Redesigning a minibinder against a KTSC domain

The binder covers a mixed surface on a KTSC domain-containing protein from an Acidobacteriota bacterium: a short helix rich in aromatic side chains, the loops around it, and some acidic residues along one side. The binder has 91 residues and meets this surface mainly with its second and third helices.

Target sequence: MRLGTVTGSSLIKKVGFLGSQASQGTLRIEFYDTTLDFQKVPYQILRGLVTAKDKSAYYFKHIYGKFDYKEI

Starting binder: GEEEFLKEFKKFLKKLSKRELVVVLLRFLHALGRAGIDPEELKSLAKEFIKLEHSSKEEFREFIEQVAERYPDIFERFFRDFRRRRRRRLQ

Predicted complex (target, then binder):
């Protein structure tokens, strides 16, 4: 999985997605100290995270607690 | 005991940069979520995190300490696991 650097976030360093843009996939979020793989995430969640002006708010509202995840 | 554990945590936090403090609280919030605390309380804590992300390092650190005092059992397990991981990396 290739990771793209995001800007404007003190929390999130890089994001990546493995799966179909038409369905669900694994969303990888690299924080500065840890990386989490969120399972069965709709592609639109990735797009929302990338385009959000406040990525920390987006993360806590739409991702955290909404999908199972594994720490890498 | 518990007072010594919290005292050690406070000393540890004083050594961290603002960015490192942000990561510590993020990991702690994840631990709180896995422990199943009230979803409304978790939302409130996340809201404070977002607000304080742009505040002074000292204000952010104090917030982490307040959360630890509010959830002492979850905090104790969280910090014990956190120290175990750091010691393993230093090997």
């Amino acid at each position: 999985m290739r990771l793209g650097t995001v800007t404007g976030s003190s929390l999130i360093k890089k994001v990546g997605f493995l799966g179909s843009q038409a369905s669900q996939g694994t969303l990888r979020i690299e924080f500065y100290d840890t990386t989490l793989d969120f399972q069965k995430v709709p592609y639109q969640i990735l797009r929302g995270l990338v385009t959000a002006k406040d990525k920390s708010a987006y993360y806590f509202k739409h991702i955290y607690g909404k999908f199972d995840y594994k720490e890498i | 005991g518990e007072e010594e554990f919290l005292k050690e945590f406070k000393k540890f936090l004083k050594k961290l940069s603002k960015r490192e403090l942000v990561v510590v609280l993020l990991r702690f919030l994840h631990a709180l979520g896995r422990a199943g605390i009230d979803p409304e309380e978790l939302k409130s804590l996340a809201k404070e995190f977002i607000k304080l992300e742009h505040s002074s390092k000292e204000e952010f650190r104090e917030f982490i300490e307040q959360v630890a005092e509010r959830y002492p059992d979850i905090f104790e397990r969280f910090f014990r696991d956190f120290r175990r991981r750091r010691r393993r990396r230093l090997q």

All structures and binding changes here come from a computer model's assessment of each variant, not from measurement. Every change is in the binder, and each round is compared with the parent sequence, meaning the best design so far.

With V23A and A46S introduced in round 1, predicted affinity rises sharply, and this becomes the parent sequence. Position 23, in helix 2, still rests against target Asp33, and position 46, in helix 3, against target Phe60. Binder Leu29 now packs against target Tyr64, and binder His30 reaches target Phe31 and Leu36. Less bulk beside the aspartate may let the helix settle, but neither change is tested alone.

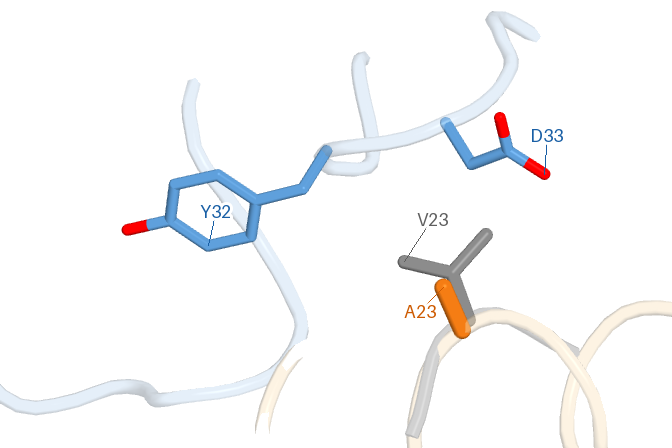
V23A beside target Tyr32 and Asp33, with the old side chain gray, the new one orange and target residues blue. In every panel, a dashed line is a polar contact in that particular model; the text follows the consensus of the predictions, so the two can differ.

Round 2 tries G33R, and modelled binding suffers. The helix 2 glycine only grazes target Tyr64, whereas arginine lies against both Tyr64 and Gly65. Meanwhile binder Leu42 loses its hold on Tyr64, so in this setting the long side chain may disturb as much as it adds. The parent sequence stays.

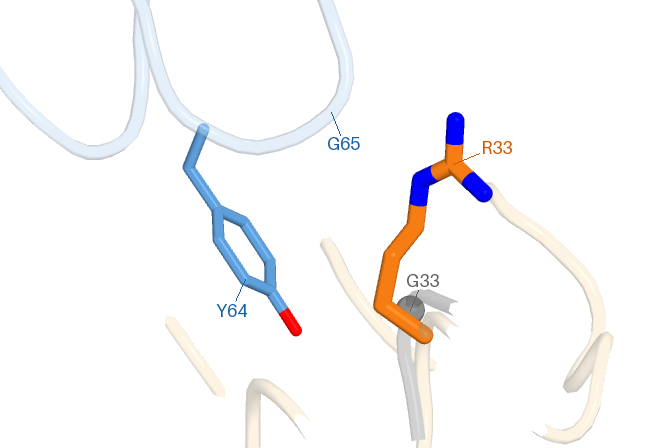
G33R with target Tyr64 and Gly65.

Following I50V in round 3, predicted binding is enhanced, and the change is kept. Valine touches the same residues of the target helix as isoleucine: Ser56, Ala57 and Phe60. A shorter branched side chain may fit more comfortably, but the contacts don't explain the gain, particularly as binder His30 and Arg34 lose some packing.

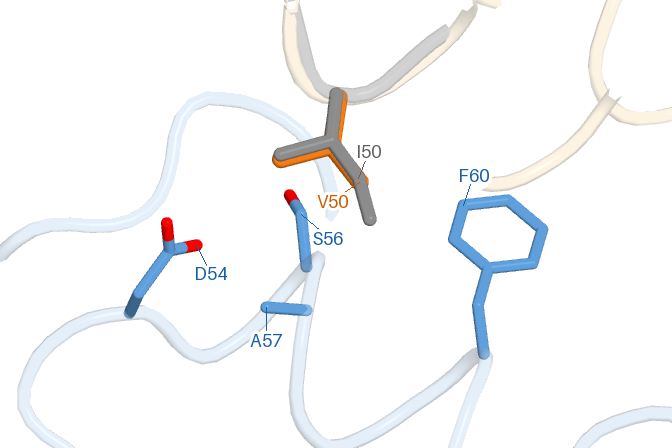
I50V with target Asp54, Ser56, Ala57 and Phe60.

Carrying E48M and H54K, the modelled complex in round 4 appears more stable than the parent's, so both go forward. Position 48 makes no lasting target contact either way. Neither does the old histidine in helix 3, but the longer, positively charged lysine forms a salt bridge with target Asp54. That is the likelier contribution, though the pair is never separated.

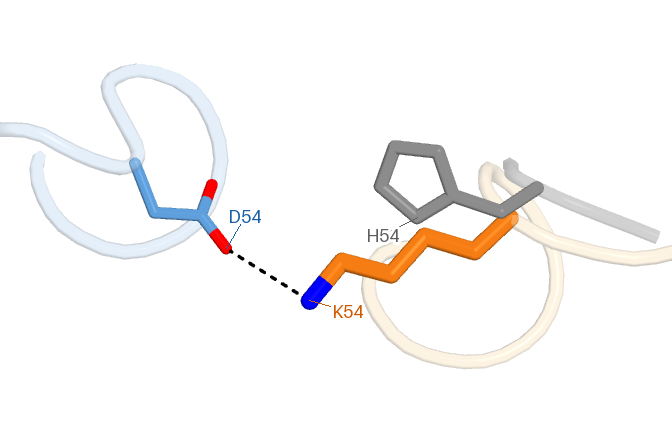
H54K with target Asp54.

With K10E, E41V and F82W introduced in round 5, computed affinity holds steady. Binder positions 10 and 41 stay clear of the target. In helix 5, tryptophan donates a hydrogen bond to target Asp33, which phenylalanine, lacking a ring NH, cannot do. The extra bond brings no net benefit in this combination, and none of the changes is kept.

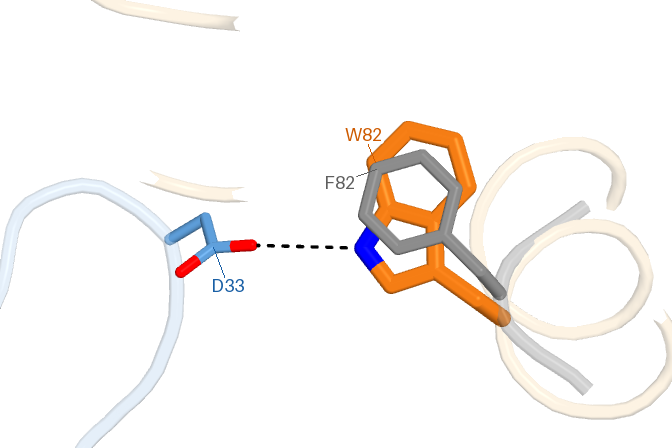
F82W with target Asp33.

As for V22I and R83K in round 6, predicted binding is essentially unaffected. Binder Val22, in helix 2, brushes target Leu11, and isoleucine extends that light touch to Ser10. Position 83 stays positive and off the interface. The parent sequence stands.

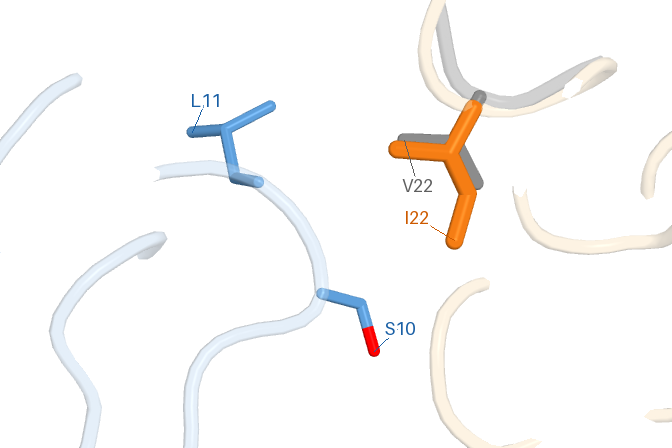
V22I with target Ser10 and Leu11.

Following F5M, V22I and A31Y in round 7, modelled binding is about the same, and the parent is retained. Ile22 again skims target Ser10 and Leu11. Binder positions 5 and 31 have no persistent target contact before or after, which may be why such different side chains are tolerated.

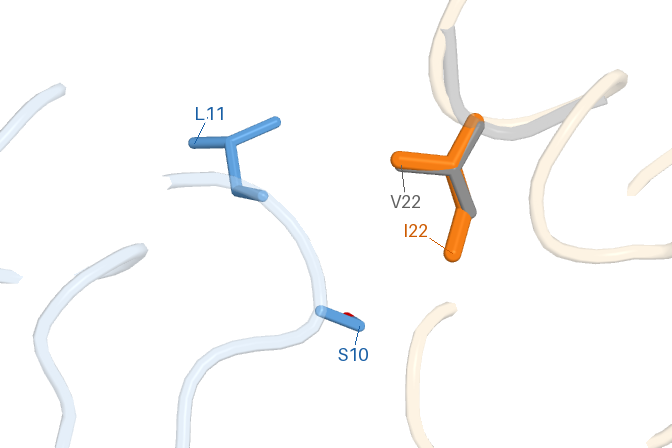
V22I near target Ser10 and Leu11.

Carrying V22I alone, the round 8 complex is predicted to be about as stable as the parent's. The same glancing contacts appear, and binder Glu53 loses its hydrogen bond to target Ser10. The extra carbon seems to bury too little surface to matter, so valine stays.

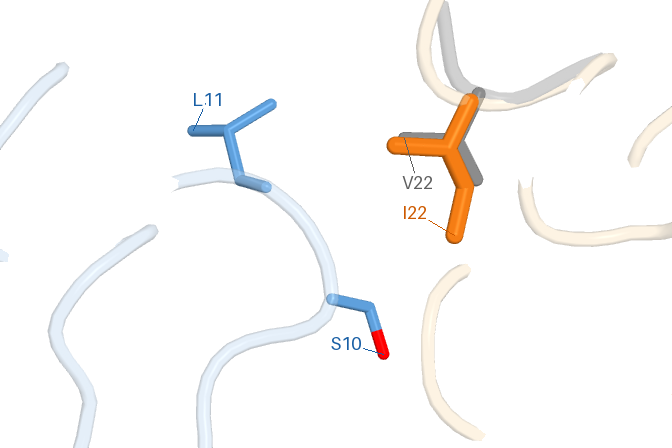
V22I alongside target Ser10 and Leu11.

With H30F, K54Y and F82H introduced in round 9, predicted affinity falls steeply, and the model cannot place the binder reliably. In the parent, binder His30 hydrogen bonds to target Tyr59 and packs against Tyr64. Phenylalanine keeps a ring but cannot make that bond, while tyrosine at 54 removes the charge that pairs with target Asp54. Either loss could matter, more plausibly than the change at noncontacting position 82. The variant is dropped.

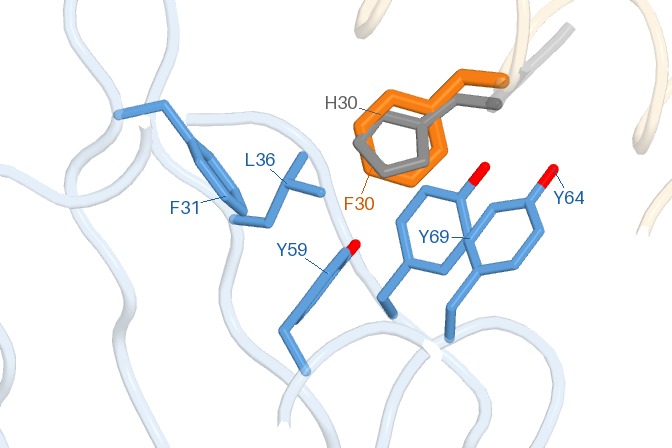
H30F among target Phe31, Leu36, Tyr59, Tyr64 and Tyr69.

For S46A, F49L and E53K in round 10, modelled binding suffers badly, with no dependable arrangement of the complex. All three lie in helix 3. The parent's Ser46 touches target Phe60, its Phe49 covers target Leu11 and Phe60, and its Glu53 hydrogen bonds to target Ser10 and Ser56. Leucine offers less surface, and lysine cannot accept those bonds. The blame can't be divided, and the variant is discarded.

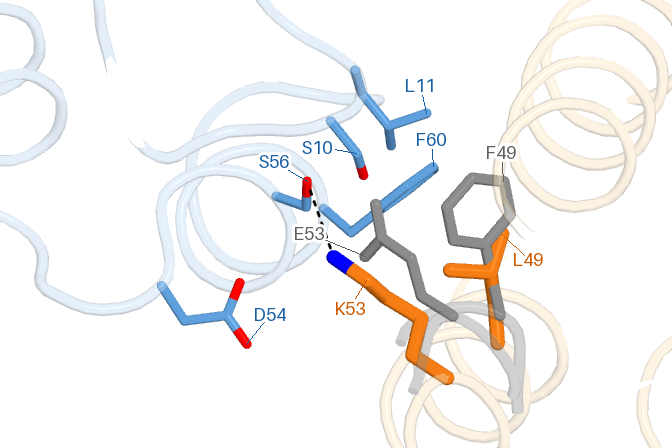
E53K and F49L with target Ser10, Leu11, Asp54, Ser56 and Phe60.

Following F9L, K43E and S55K in round 11, computed binding is practically unaltered. These binder positions, in helix 1, helix 3 and a loop, have no regular contact with the target in either version. Even the charge reversal passes without net effect, and the parent sequence remains.

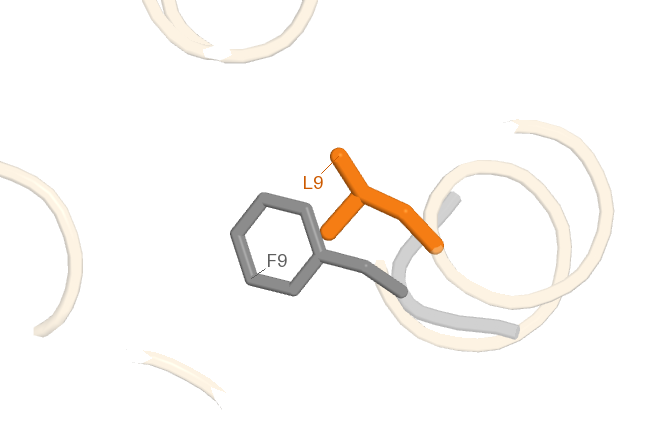
F9L, with no target residue close enough to be drawn.

Carrying R27E, E53R and R85Y, the round 12 complex is predicted to be far less stable, and its geometry becomes uncertain. The parent's Arg27 forms salt bridges with target Asp33 and Glu71 and a hydrogen bond with Thr34, while its Arg85 also pairs with Glu71. The changes put negative charge against this acidic patch, remove positive charge from it, and again replace the serine-binding Glu53. Any of these could contribute, and none is kept.

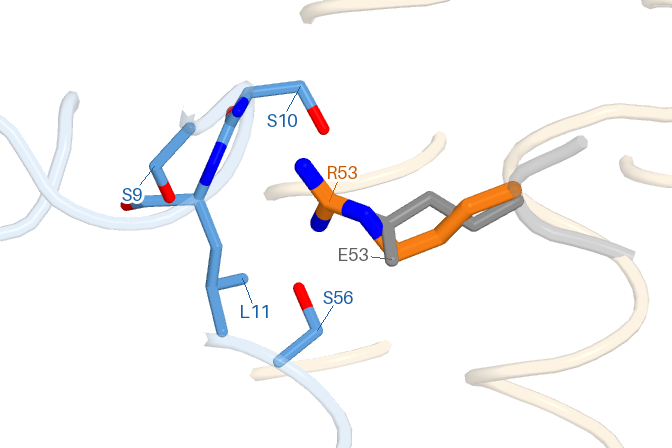
E53R laid onto the parent's pose, with target Ser9, Ser10, Leu11 and Ser56.

With G33R introduced on the current parent in round 13, predicted affinity falls. As before, arginine packs against target Tyr64 and Gly65, where glycine hardly reaches. This time binder Val50 loses contact with target Phe60. Accommodating the arginine may shift the binder slightly, and the change is set aside.

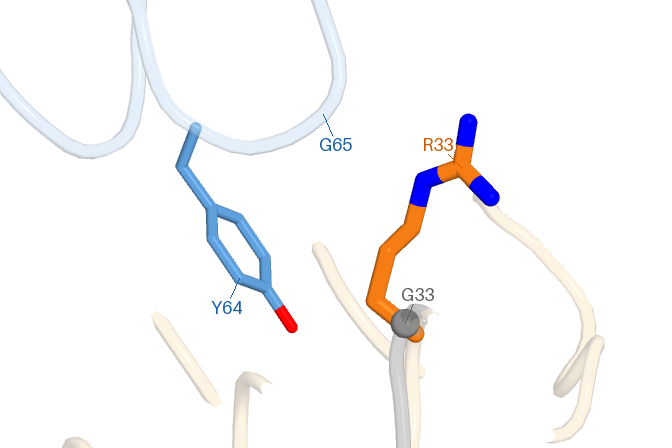
G33R beside target Tyr64 and Gly65.

When L26A, G33R and I74Y come together in round 14, modelled binding improves, giving a new parent sequence. Binder Leu26, in helix 2, packs against target Leu11, Phe31 and Phe60, whereas alanine just grazes Leu11. Binder Arg33 now adds a hydrogen bond to the backbone of target Gly65, and binder His30 gains one to target Tyr69, although binder Arg27 loses its bridge to Glu71. Position 74 stays off the interface.

Perhaps the smaller residue at 26 lets the helix sit in a way that suits the arginine, though an indirect effect of I74Y can't be excluded. Either way, a change that is unfavorable alone can belong to a favorable combination.

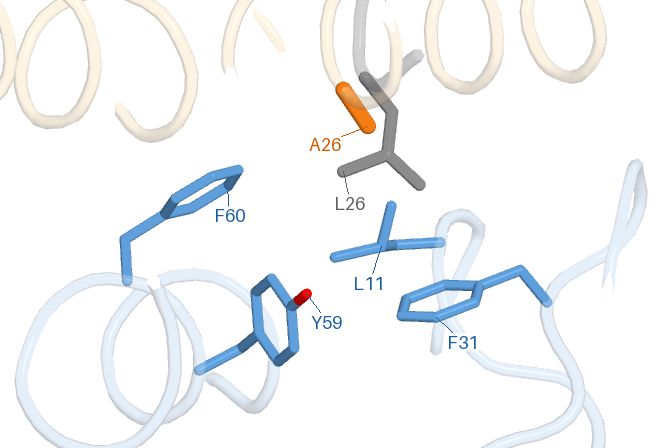
L26A with target Leu11, Phe31, Tyr59 and Phe60.

Following R27K, L29A and V50L in round 15, predicted binding is greatly reduced, and no trustworthy pose emerges. Lysine keeps the charge of binder Arg27 but lacks the flat guanidinium group for engaging target Asp33 and Thr34. Alanine removes most of the side chain lying on target Phe60 and Tyr64, and leucine adds bulk against target Ser56 and Ala57. Each is a plausible cost, and the parent stays.

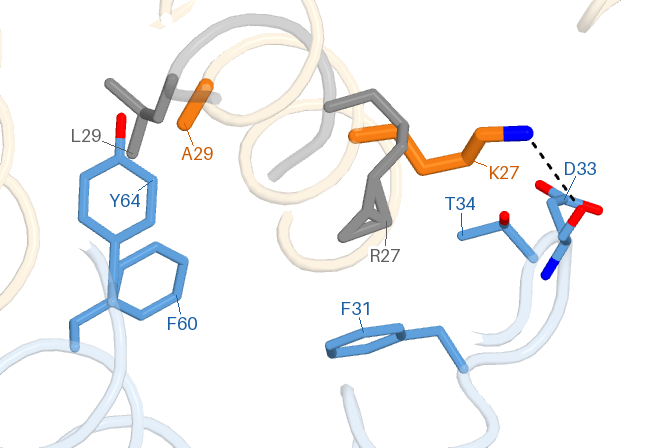
R27K and L29A with target Phe31, Asp33, Thr34, Phe60 and Tyr64.

Carrying V22W, A26V and R27L, the modelled complex in round 16 appears much less stable, with the binder's position unresolved. Both small residues near target Leu11 grow, which could crowd helix 2, and leucine cannot maintain the salt bridge from binder Arg27 to target Asp33. This more hydrophobic face is not carried forward.

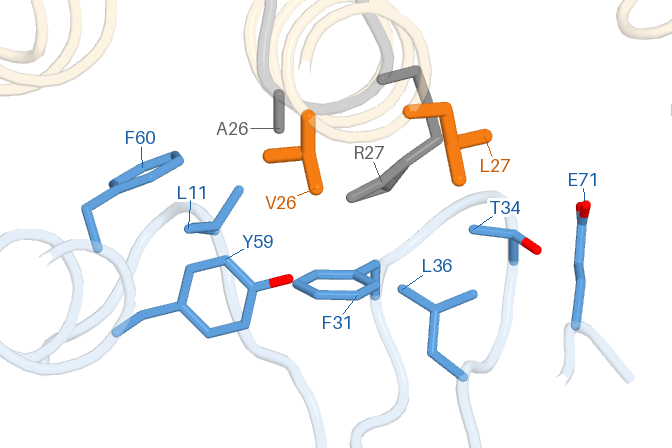
R27L and A26V with target Leu11, Phe31, Thr34, Leu36, Tyr59, Phe60 and Glu71.

With R27K and H30R introduced in round 17, computed affinity drops sharply, again without a reliable pose. The parent's His30 hydrogen bonds to target Tyr59 and Tyr69 and packs against Tyr64 and Tyr69. A long, charged arginine probably fits poorly in place of that compact ring, but lysine at 27 may also weaken the grip on target Asp33. Both changes are dropped.

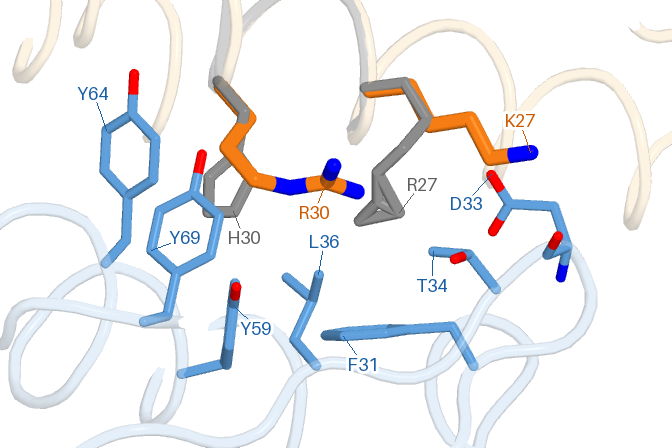
H30R and R27K laid onto the parent's pose, with target Phe31, Asp33, Thr34, Tyr59, Tyr64 and Tyr69.

As for H30Q and S46V in round 18, predicted binding suffers heavily, and the binder finds no convincing placement. Glutamine can hydrogen bond but has no ring to set against the target's tyrosines, while branched valine may crowd target Phe60 where serine fits. The parent remains. Every replacement of binder His30 so far accompanies a large loss, though always with other changes.

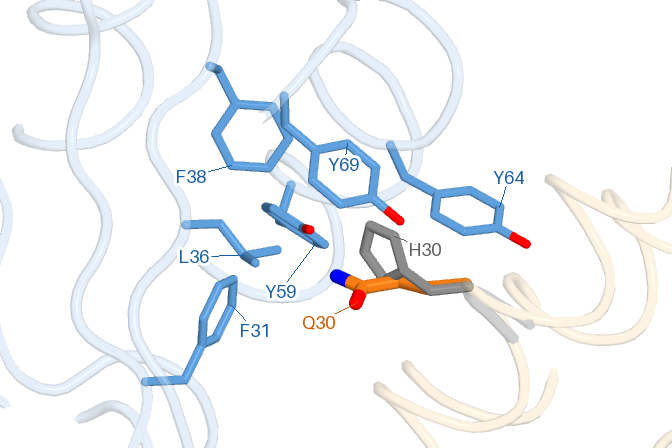
H30Q laid onto the parent's pose, with target Phe31, Leu36, Phe38, Tyr59, Tyr64 and Tyr69.

Following F9L, L21V and F82W in round 19, modelled binding is enhanced, and all three are kept. Binder positions 9 and 21 remain off the interface. Phe82 only brushes target Asp33, whereas tryptophan both packs against it and hydrogen bonds to it, and binder Arg27 shifts its packing from Asp33 to target Phe31. Tryptophan is the visible candidate, but it brings no net gain in round 5, so the background or the accompanying changes may matter.

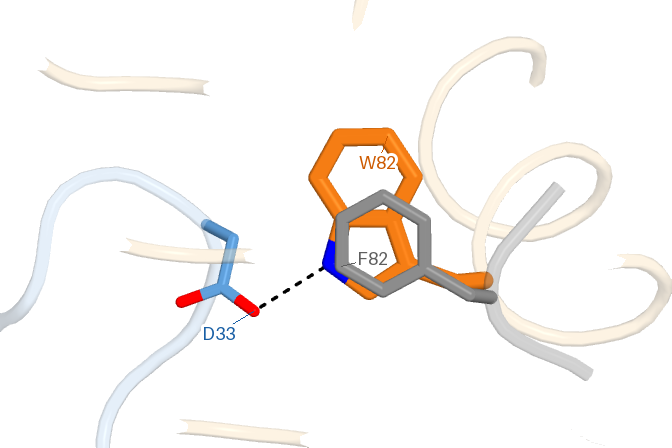
F82W beside target Asp33.

The round 19 variant is the best overall, with a confidently modelled interface and far better predicted binding than the start. It carries F9L, L21V, V23A, L26A, G33R, A46S, E48M, I50V, H54K, I74Y and F82W.

Final binder: GEEEFLKELKKFLKKLSKREVVAVLARFLHALRRAGIDPEELKSLSKMFVKLEKSSKEEFREFIEQVAERYPDYFERFFRDWRRRRRRRLQ

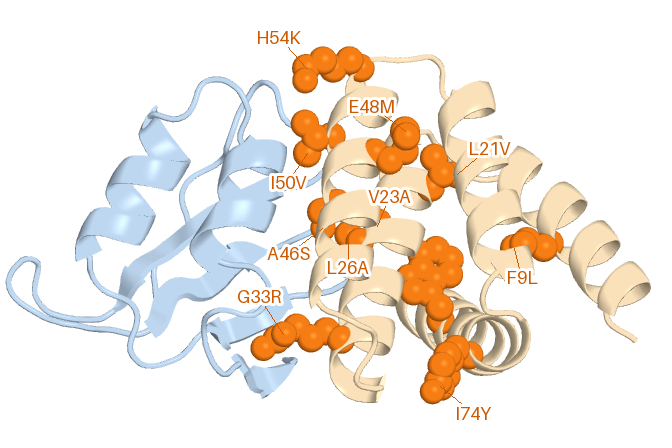
The whole final complex, with the target pale blue, the binder pale orange and side chains that differ from the start as orange spheres.

For this target, the predictions favor hydrophobic binder residues, Leu29 and Phe49, against target Phe60, and a compact polar ring, His30, among the target's tyrosines. The acidic residues suit positive charges and hydrogen bond donors: binder Arg27 and Trp82 at target Asp33, binder Arg85 at target Glu71, and binder Lys54 at target Asp54. Binder Glu53 supplies an acceptor beside target Ser10 and Ser56. The favored designs also have small side chains at binder positions 23, 26, 46 and 50, and arginine at 33 is favored only together with L26A and I74Y.

The predictions argue most strongly against disturbing binder Arg27, His30 or Glu53. Every variant with a large predicted loss changes at least one of them, although none is tested singly. Extra bulk at the small positions deserves caution too, and changes confined to positions away from the interface offer little in these models.